A single arginine stands out in this site, set on a helix with lysines nearby, in a surface that also offers acidic side chains, hydrophobic patches and an exposed loop. The target is a DUF1244 domain-containing protein from Erythrobacteraceae, possibly just one domain of it, and the binder is a nanobody.

Target sequence: MSDTQDPLDMLPDDVAADAFRRLVRHLQHRHDAQNIDLMGLSGFCRNCLADWIRDAGYDGSKDQARELIHGMPMDEWKATRQTEATPEQLDRMKASVAKNA

Starting nanobody: QVQLVESGGGSVQAGGSLRLSCAASGYTLSDYSVGWFRQAPGKEREGVAALNDDLGYTYYADSVKGRFTVSLDNAKNTVYLQMNSLKPEDTALYYCAAMKGSYGEPLPVEEYAYWGQGTQVTVSA

In silico complex, binder last:
Amino acid sequence: MSDTQDPLDMLPDDVAADAFRRLVRHLQHRHDAQNIDLMGLSGFCRNCLADWIRDAGYDGSKDQARELIHGMPMDEWKATRQTEATPEQLDRMKASVAKNA
Amino acid sequence: QVQLVESGGGSVQAGGSLRLSCAASGYTLSDYSVGWFRQAPGKEREGVAALNDDLGYTYYADSVKGRFTVSLDNAKNTVYLQMNSLKPEDTALYYCAAMKGSYGEPLPVEEYAYWGQGTQVTVSA
């Protein structure tokens, strides 16, 4: 019997949800990790996770989703955690995002 | 549906300043990556400046660095392009544009899906 089901789909929803919440809390703790650097390394960041929960059905606004993922209002995040991107960070992000297709 | 309306174009002598505005309706601009482009007669459309507030960057073409500044007023859902020290070479039809994705690349013209009608900037020698 052949079954081509993606093994990730076999992960129970409650296990996946608990792991996702752990991921988000970890990223909230690591406020030193800039979103532009996460983009440069892996092609996604906290803003992407906020978009993904909205794609999955969270009915809050963009700002509400971003607050949920960041653990604080976005105005506070931008004022207290986010730094201005350097040219090098921007170049790394541009190269990384090009690989997302 | 996103609608973008540029304003603030006009004629100015070299060395002068203009501020362009791009007002969005239908959707919130913070859901999009926003850029300014321009097209001179007989030339291809080129990227001028981009802003992504959620990643904390601004980007400028080399030809305008130090002279142009892009900014966003979230409360007014409006992006501005402040153009100082204008040169005749800056003469062009200026467009604002938006693409979906809060993490999009700056200024890849082919990826911008929504465009304004353009506002003319003419710089006399």
């Amino acid at each position: 019997m052949s079954d081509t089901q993606d093994p990730l789909d076999m992960l129970p929803d409650d296990v996946a949800a608990d792991a996702f919440r752990r991921l988000v809390r970890h990223l909230q703790h690591r406020h030193d990790a800039q979103n532009i650097d996460l983009m440069g390394l892996s092609g996604f960041c906290r803003n992407c996770l906020a978009d993904w929960i909205r794609d999955a059905g969270y009915d809050g606004s963009k700002d509400q989703a971003r607050e949920l993922i960041h653990g604080m209002p976005m105005d506070e995040w931008k004022a207290t955690r986010q730094t201005e991107a350097t040219p090098e960070q921007l170049d790394r992000m541009k190269a990384s995002v090009a690989k997302n297709a | 549906q996103v609608q973008l309306v540029e304003s603030g174009g006009g004629s100015v002598q070299a060395g002068g300043s203009l501020r362009l505005s791009c007002a969005a309706s239908g959707y919130t601009l913070s859901d999009y990556s926003v850029g300014w482009f321009r097209q001179a007669p007989g030339k291809e459309r080129e990227g001028v400046a981009a802003l992504n507030d959620d990643l904390g960057y601004t980007y400028y073409a080399d030809s305008v660095k130090g002279r142009f500044t892009v900014s966003l007023d979230n409360a007014k859902n409006t992006v501005y392009l402040q153009m100082n020290s204008l040169k005749p070479e800056d003469t062009a039809l200026y467009y604002c544009a938006a693409m979906k994705g809060s993490y999009g690349e700056p200024l890849p013209v082919e990826e911008y899906a929504y465009w304004g009608q353009g506002t003319q900037v003419t710089v006399s020698a």

All structures here are predictions, and every binding outcome is inferred from them rather than measured. Numbering runs sequentially along each chain, not by an antibody scheme.

The arginine is the target's R66, and the lysines are K62 and K78. At the start, the binder's CDR1 meets K62, while CDR2 stretches from these basic residues to the target's I36, M39, L90 and M93. CDR3 reaches the target's C48, R66 and K94. Each candidate is built on the best design so far, called the template, and compared with it.

## Candidate 1: L55D/Y57L

For L55D/Y57L, the prediction is a large loss of affinity. In the template's CDR2, L55 rests against the target's N35, I36 and M39, and Y57 against L90 and M93. The variant cannot be placed with confidence. A charge on a mostly hydrophobic patch is a plausible cause, though losing the aromatic ring may also matter.

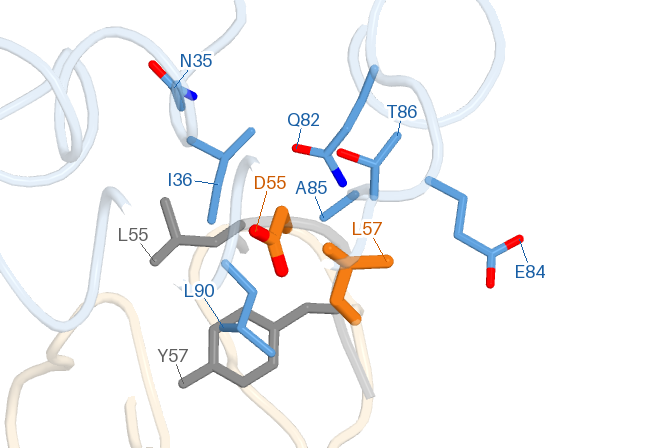
L55D/Y57L overlaid on the template's pose near the target's N35, I36 and L90, with old side chains gray, new ones orange and target residues blue. These views use one predicted model apiece and draw its polar contacts as dashes; a bond that most other predictions lack is treated as absent in the text.

## Candidate 2: G104I

The G104I variant is predicted to bind the target worse. G104, in CDR3, only grazes the target's M93, and with isoleucine no reliable pose emerges. The loop may need glycine's small size or backbone freedom.

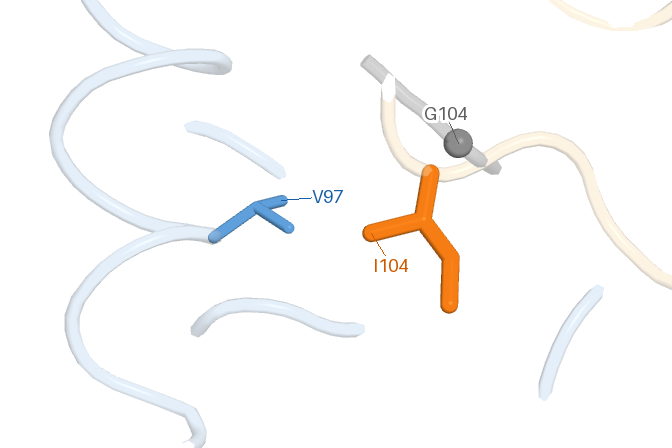
G104I beside the target's V97.

## Candidate 3: L55G/G56N/S102N

The L55G/G56N/S102N complex is expected to be far less tight than the template's. The binder loses L55's side chain, alters G56, whose backbone hydrogen-bonds to the target's A85, and replaces S102, which hydrogen-bonds to R66. With the pose uncertain, these effects cannot be separated, although stripping out the leucine would leave hydrophobic surface uncovered.

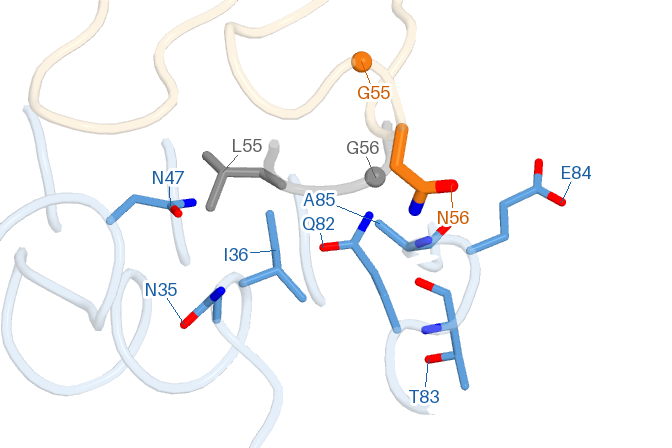
L55G/G56N overlaid on the template's pose near the target's I36, T83 and A85.

## Candidate 4: L55V/Y57M/P106M

With L55V/Y57M/P106M, the binder is predicted to hold the target much less strongly. All these positions stay hydrophobic, including P106, which lay against the target's L90 and K94, yet no dependable pose results. Shape, or proline's rigidity, may matter as well as greasiness.

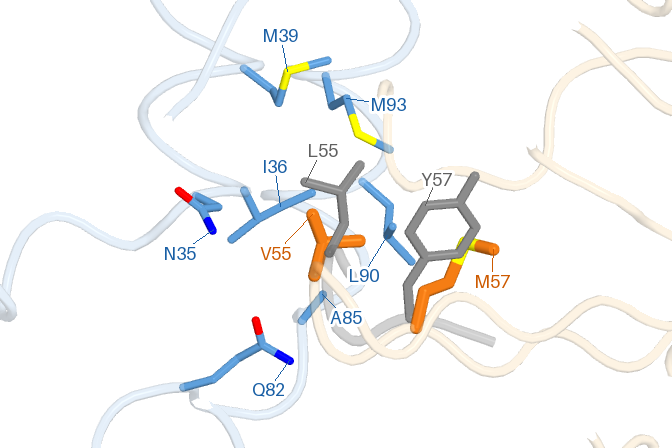
L55V/Y57M near the target's I36, M39, L90 and M93.

## Candidate 5: D54A

When you put D54A into the binder, predicted affinity rises. This CDR2 aspartate made salt bridges to the target's K62, R66 and K78. Alanine gives them up and keeps only the backbone hydrogen bond to N47.

The binder's D31 now takes up R66 through a salt bridge and a backbone hydrogen bond, and Y32 settles against K62, while S30, Y103 and P106 each lose some contact. Perhaps the aspartate cost more to strip of water than its ion pairs repaid, or kept CDR1 from R66. D54A enters the template.

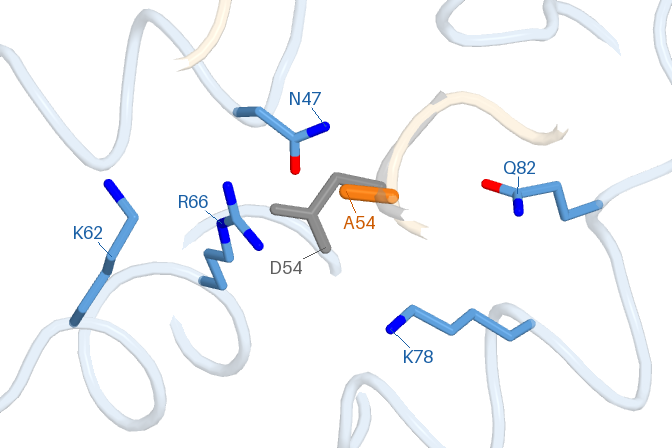
D54A among the target's N47, K62, R66 and K78.

## Candidate 6: Y57L/S102H/Y103R

Y57L/S102H/Y103R falls far short of the template in predicted binding. The binder's Y57 covered the target's I36, L90 and M93, S102 hydrogen-bonded to D51 and R66, and Y103 leaned on C48. The variant's placement is unreliable. Losing both rings, or bringing positive charge near R66, could be responsible.

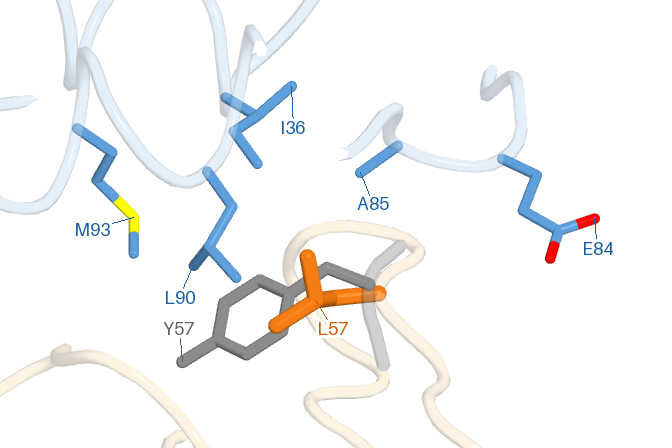
Y57L near the target's I36, L90 and M93.

## Candidate 7: T58E

For T58E, the computed outcome is a steep loss of affinity. T58, in CDR2, merely brushes the target's E84 and L90, and the variant has no trustworthy pose. Repulsion between the new glutamate and E84 is a reasonable guess.

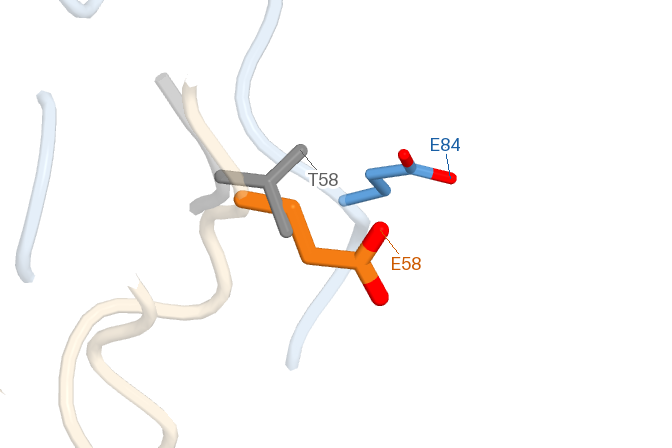
T58E beside the target's E84.

## Candidate 8: D31Y/G56N

The D31Y/G56N variant is predicted to bind better. In CDR1, Y31 gives up the salt bridge to the target's R66 but keeps the backbone hydrogen bond, lies along K62, D63 and R66, and hydrogen-bonds to D63. A tyrosine ring suits the long stems of basic side chains.

In CDR2, N56 retains the backbone bond to the target's A85, nestles against Q82, T83 and E84, and adds a hydrogen bond to T83's backbone. Either substitution could supply the gain, and both join the template. G56N also appeared in candidate 3, so it is tolerable in at least this setting.

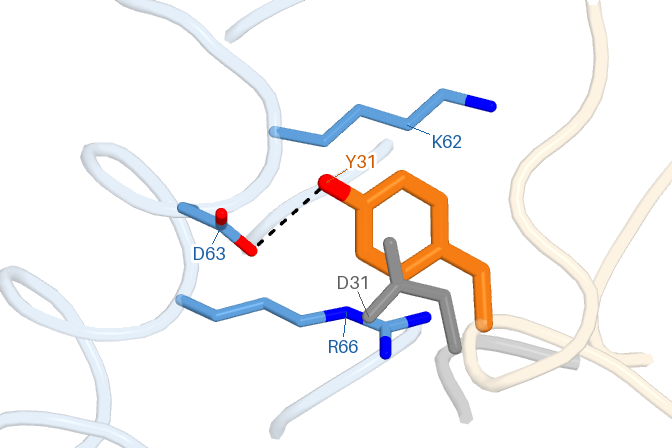
D31Y beside the target's K62, D63 and R66.

## Candidate 9: Y32S

The Y32S complex is modelled as less tight than the template's. Y32, in CDR1, now rests on the target's D51 and hydrogen-bonds to it. Serine makes no lasting contact, presumably because its hydroxyl cannot reach that far.

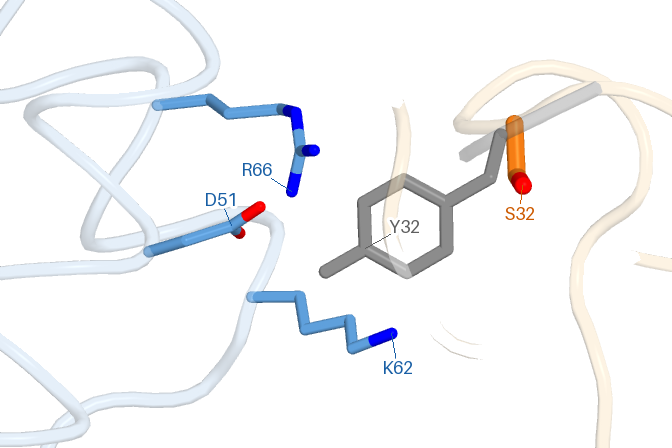
Y32S near the target's D51, K62 and R66.

## Candidate 10: G104Y

Given G104Y, the binder is expected to bind far less strongly. Glycine only skimmed the target's V97, whereas tyrosine presses on M39 and C48. Meanwhile the binder's Y103 loses C48, and Y59 loses a hydrogen bond to K94. The new ring appears to displace its neighbour, again suggesting that this position tolerates bulk poorly.

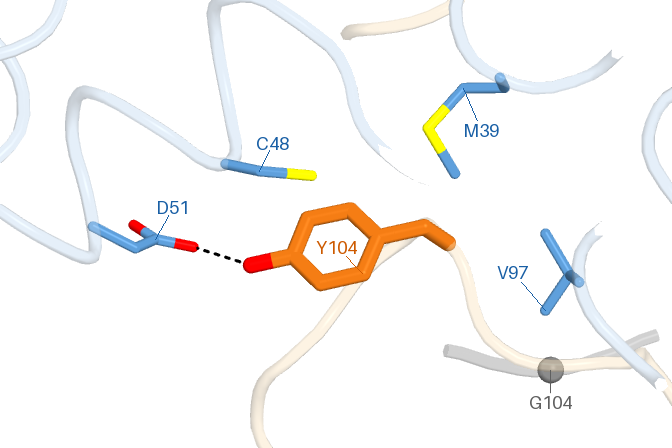
G104Y near the target's M39, C48 and V97, with the template overlaid on the variant's pose.

## Candidate 11: A54T/L55N

Introduce A54T/L55N and predicted affinity falls sharply. The binder's A54 held the target's N47 through its backbone, and L55 covered N35, I36 and M39. No convincing pose remains. Every replacement of L55 so far has fared badly, though always alongside other substitutions.

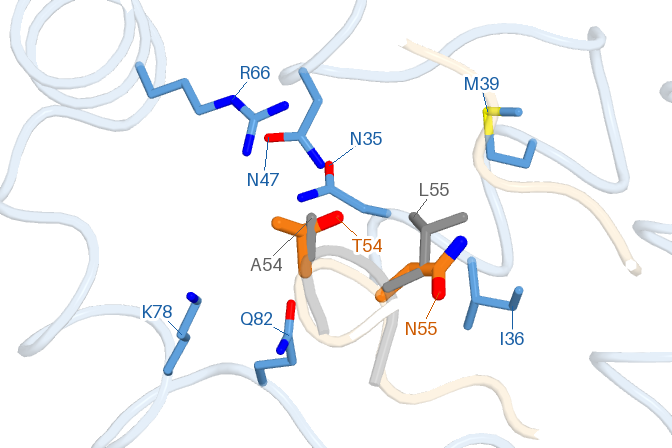
A54T/L55N overlaid on the template's pose near the target's I36, M39 and N47.

## Candidate 12: Y103W/G104L

Y103W/G104L is predicted to underperform the template by a wide margin. The binder's Y103 lay against the target's C48 and W52, with a hydrogen bond to W52. The variant's pose is unresolved. Tryptophan lacks the hydroxyl, but bulk at 104 could be explanation enough.

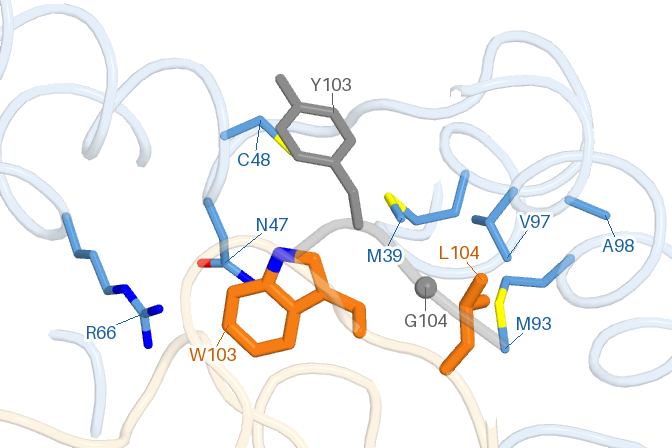
Y103W/G104L overlaid on the template's pose near the target's M39, C48 and V97.

## Candidate 13: S30W/N56Y

For S30W/N56Y, the prediction is a large drop in affinity. The binder's S30 scarcely met the target's R66 and K78, while W30 lies on D63. Y56 keeps the packing on Q82, T83 and E84 and the backbone bond to A85, but loses the hydrogen bond to T83. The binder's A54 also lets go of N47. The added bulk apparently does not repay the lost hydrogen bonds.

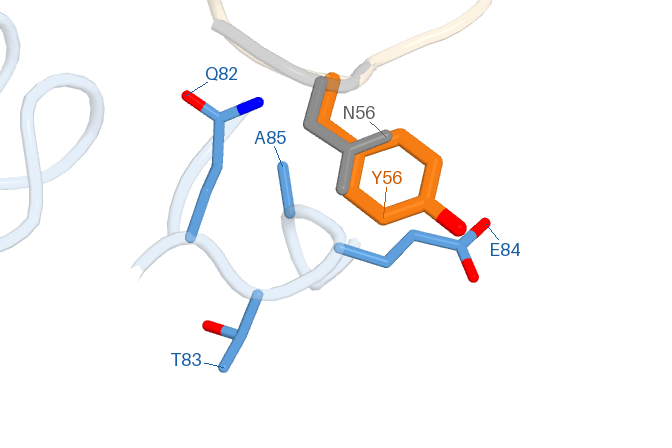
N56Y beside the target's Q82, T83, E84 and A85.

## Candidate 14: Y32F

The Y32F variant is expected to bind worse. Phenylalanine still sits on the target's D51 and also touches K62, but cannot hydrogen-bond to D51. Together with Y32S, this suggests the position needs a hydroxyl held out at the length of a ring.

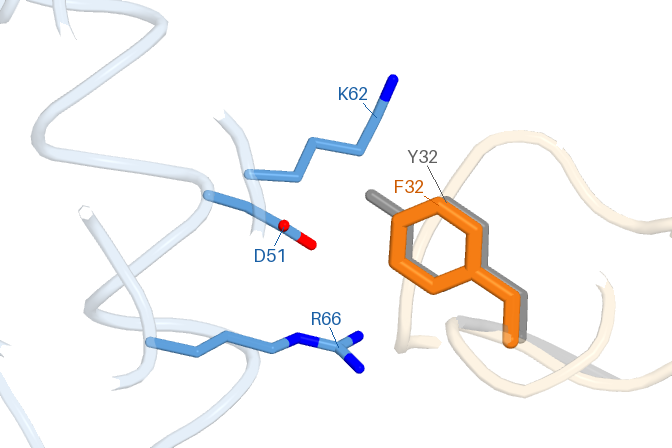
Y32F near the target's D51, K62 and R66.

## Candidate 15: Y31H/Y59R/G104S

The Y31H/Y59R/G104S complex is computed to be much less tight. The binder's H31 preserves tyrosine's hydrogen bonds but no longer packs against the target's D63, and S104 only grazes M93. In CDR2, Y59 lay on the target's L90 and K94 and hydrogen-bonded to K94, whereas R59 holds neither, possibly repelled by the lysine.

The binder's P106 also loses K94, although E105 gains a salt bridge to it and D53 packs against K78. No single substitution can be blamed.

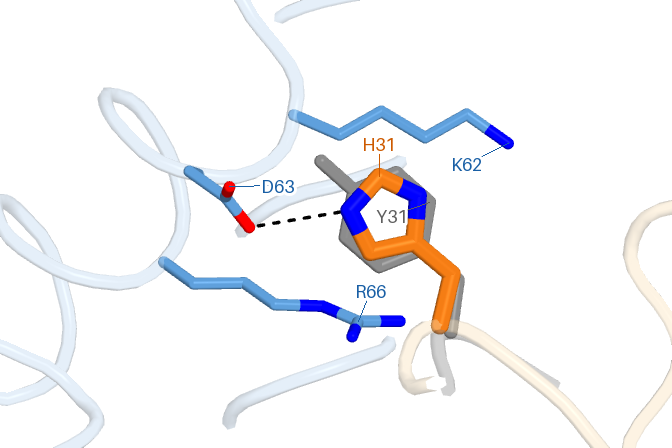
Y31H beside the target's K62, D63 and R66.

## Candidate 16: Y59E/S102N/E111D

With Y59E/S102N/E111D, the binder is predicted to bind more strongly. E59 keeps the packing on the target's L90 and K94 and replaces the hydrogen bond to K94 with a salt bridge. In CDR3, N102 makes only glancing contacts, as serine did, and position 111 has no stable contact before or after. The new charge pair is the likeliest explanation, but it is not tested alone. All three substitutions pass into the template.

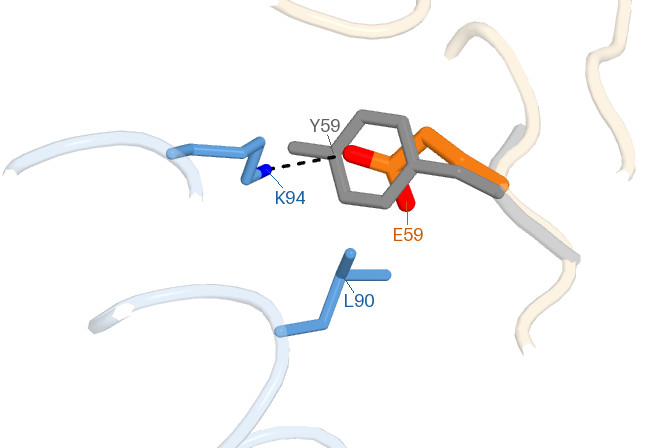
Y59E beside the target's L90 and K94.

## Candidate 17: Y31D/A54D/N102S

When Y31D/A54D/N102S restores these starting residues, predicted affinity falls steeply. The binder's D31 forms a salt bridge with the target's R66 but sits close to the like-charged D63. D54 pairs with R66 and K78 while losing the backbone bond to N47. S102 hydrogen-bonds to the target's D51, and Y32 loses both D51 and its hydrogen bond to K62. As in candidate 5, extra salt bridges need not mean better predicted binding.

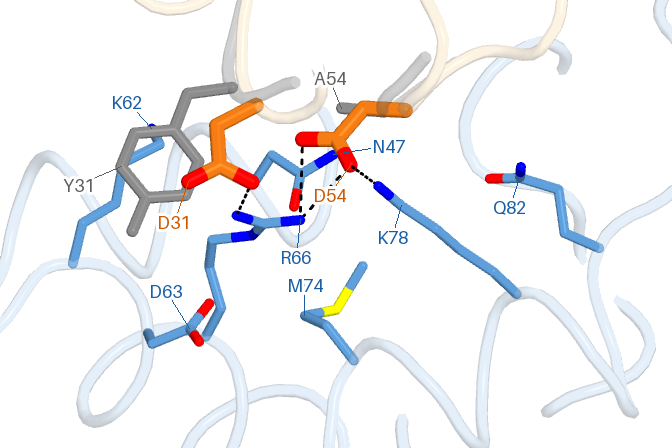
Y31D/A54D among the target's N47, K62, D63, R66 and K78.

## Candidate 18: Y31H/Y103F/G104R

Y31H/Y103F/G104R trails the template badly in predicted binding. The binder's H31 again loses packing on the target's D63. Y103 lay against C48, W52 and N100, whereas F103 touches M39, N47 and C48 and lacks the hydrogen bond to W52. R104, like glycine, only skims V97, and Y32 trades its hydrogen bond to the target's K62 for packing. The missing hydroxyl and the bulk at 104 are both suspects.

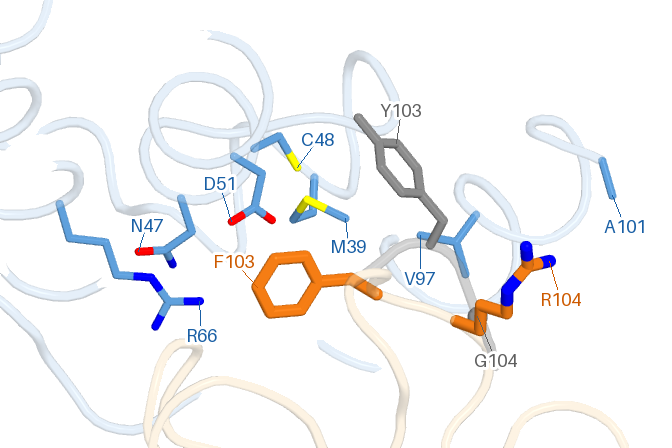
Y103F/G104R near the target's M39, N47, C48 and V97.

## Candidate 19: N56D

For N56D, the predicted outcome is a large loss of affinity. Aspartate keeps the backbone bond to the target's A85, still touches E84 and hydrogen-bonds to its backbone, but loses Q82 and T83. Asparagine's amide can donate a hydrogen bond to a backbone carbonyl, which a carboxylate cannot, and the new charge sits beside acidic E84. Both effects probably contribute.

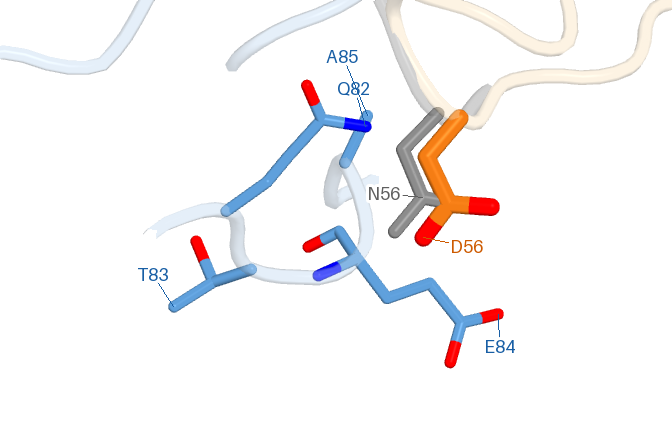
N56D beside the target's Q82, T83, E84 and A85.

## What the target wants

The best design is candidate 16, which carries D31Y/D54A/G56N/Y59E/S102N/E111D. It is predicted to bind far better than the starting nanobody, with a confidently modelled interface.

Final nanobody: QVQLVESGGGSVQAGGSLRLSCAASGYTLSYYSVGWFRQAPGKEREGVAALNDALNYTEYADSVKGRFTVSLDNAKNTVYLQMNSLKPEDTALYYCAAMKGNYGEPLPVEDYAYWGQGTQVTVSA

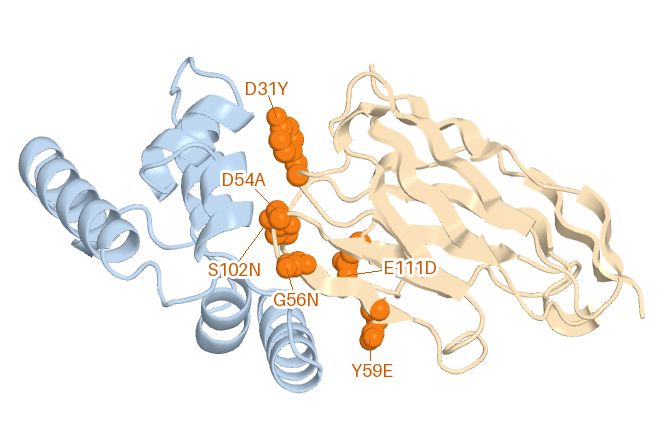
The final complex, with the target pale blue, the binder pale orange and side chains that differ from the start as orange spheres.

Around the target's K62, D63 and R66, the predictions favor a tyrosine at binder position 31, with another at 32 offering its hydroxyl to D51 and K62. Binder D53 keeps a salt bridge to the target's K78, while position 54 does better as alanine, its backbone bonded to N47, than as aspartate.

Further along CDR2, they favor a neutral amide at 56 for the target's T83 backbone and a glutamate at 59 for K94. Binder L55 and Y57 cover the hydrophobic surface formed by I36, M39, L90 and M93. In CDR3, Y103 meets the target's C48 and W52, and P106 rests on K94. The case for positions 31, 55, 57, 59, 103 and 106 rests on contacts and combined substitutions, so it is less direct.

The predictions argue against bulk in place of the binder's G104, acids at 56 or 58 beside the target's E84, and removing either the ring or the hydroxyl of Y32. Around the target's arginine, they favor rings and well-placed hydrogen bonds over adding more negative charge.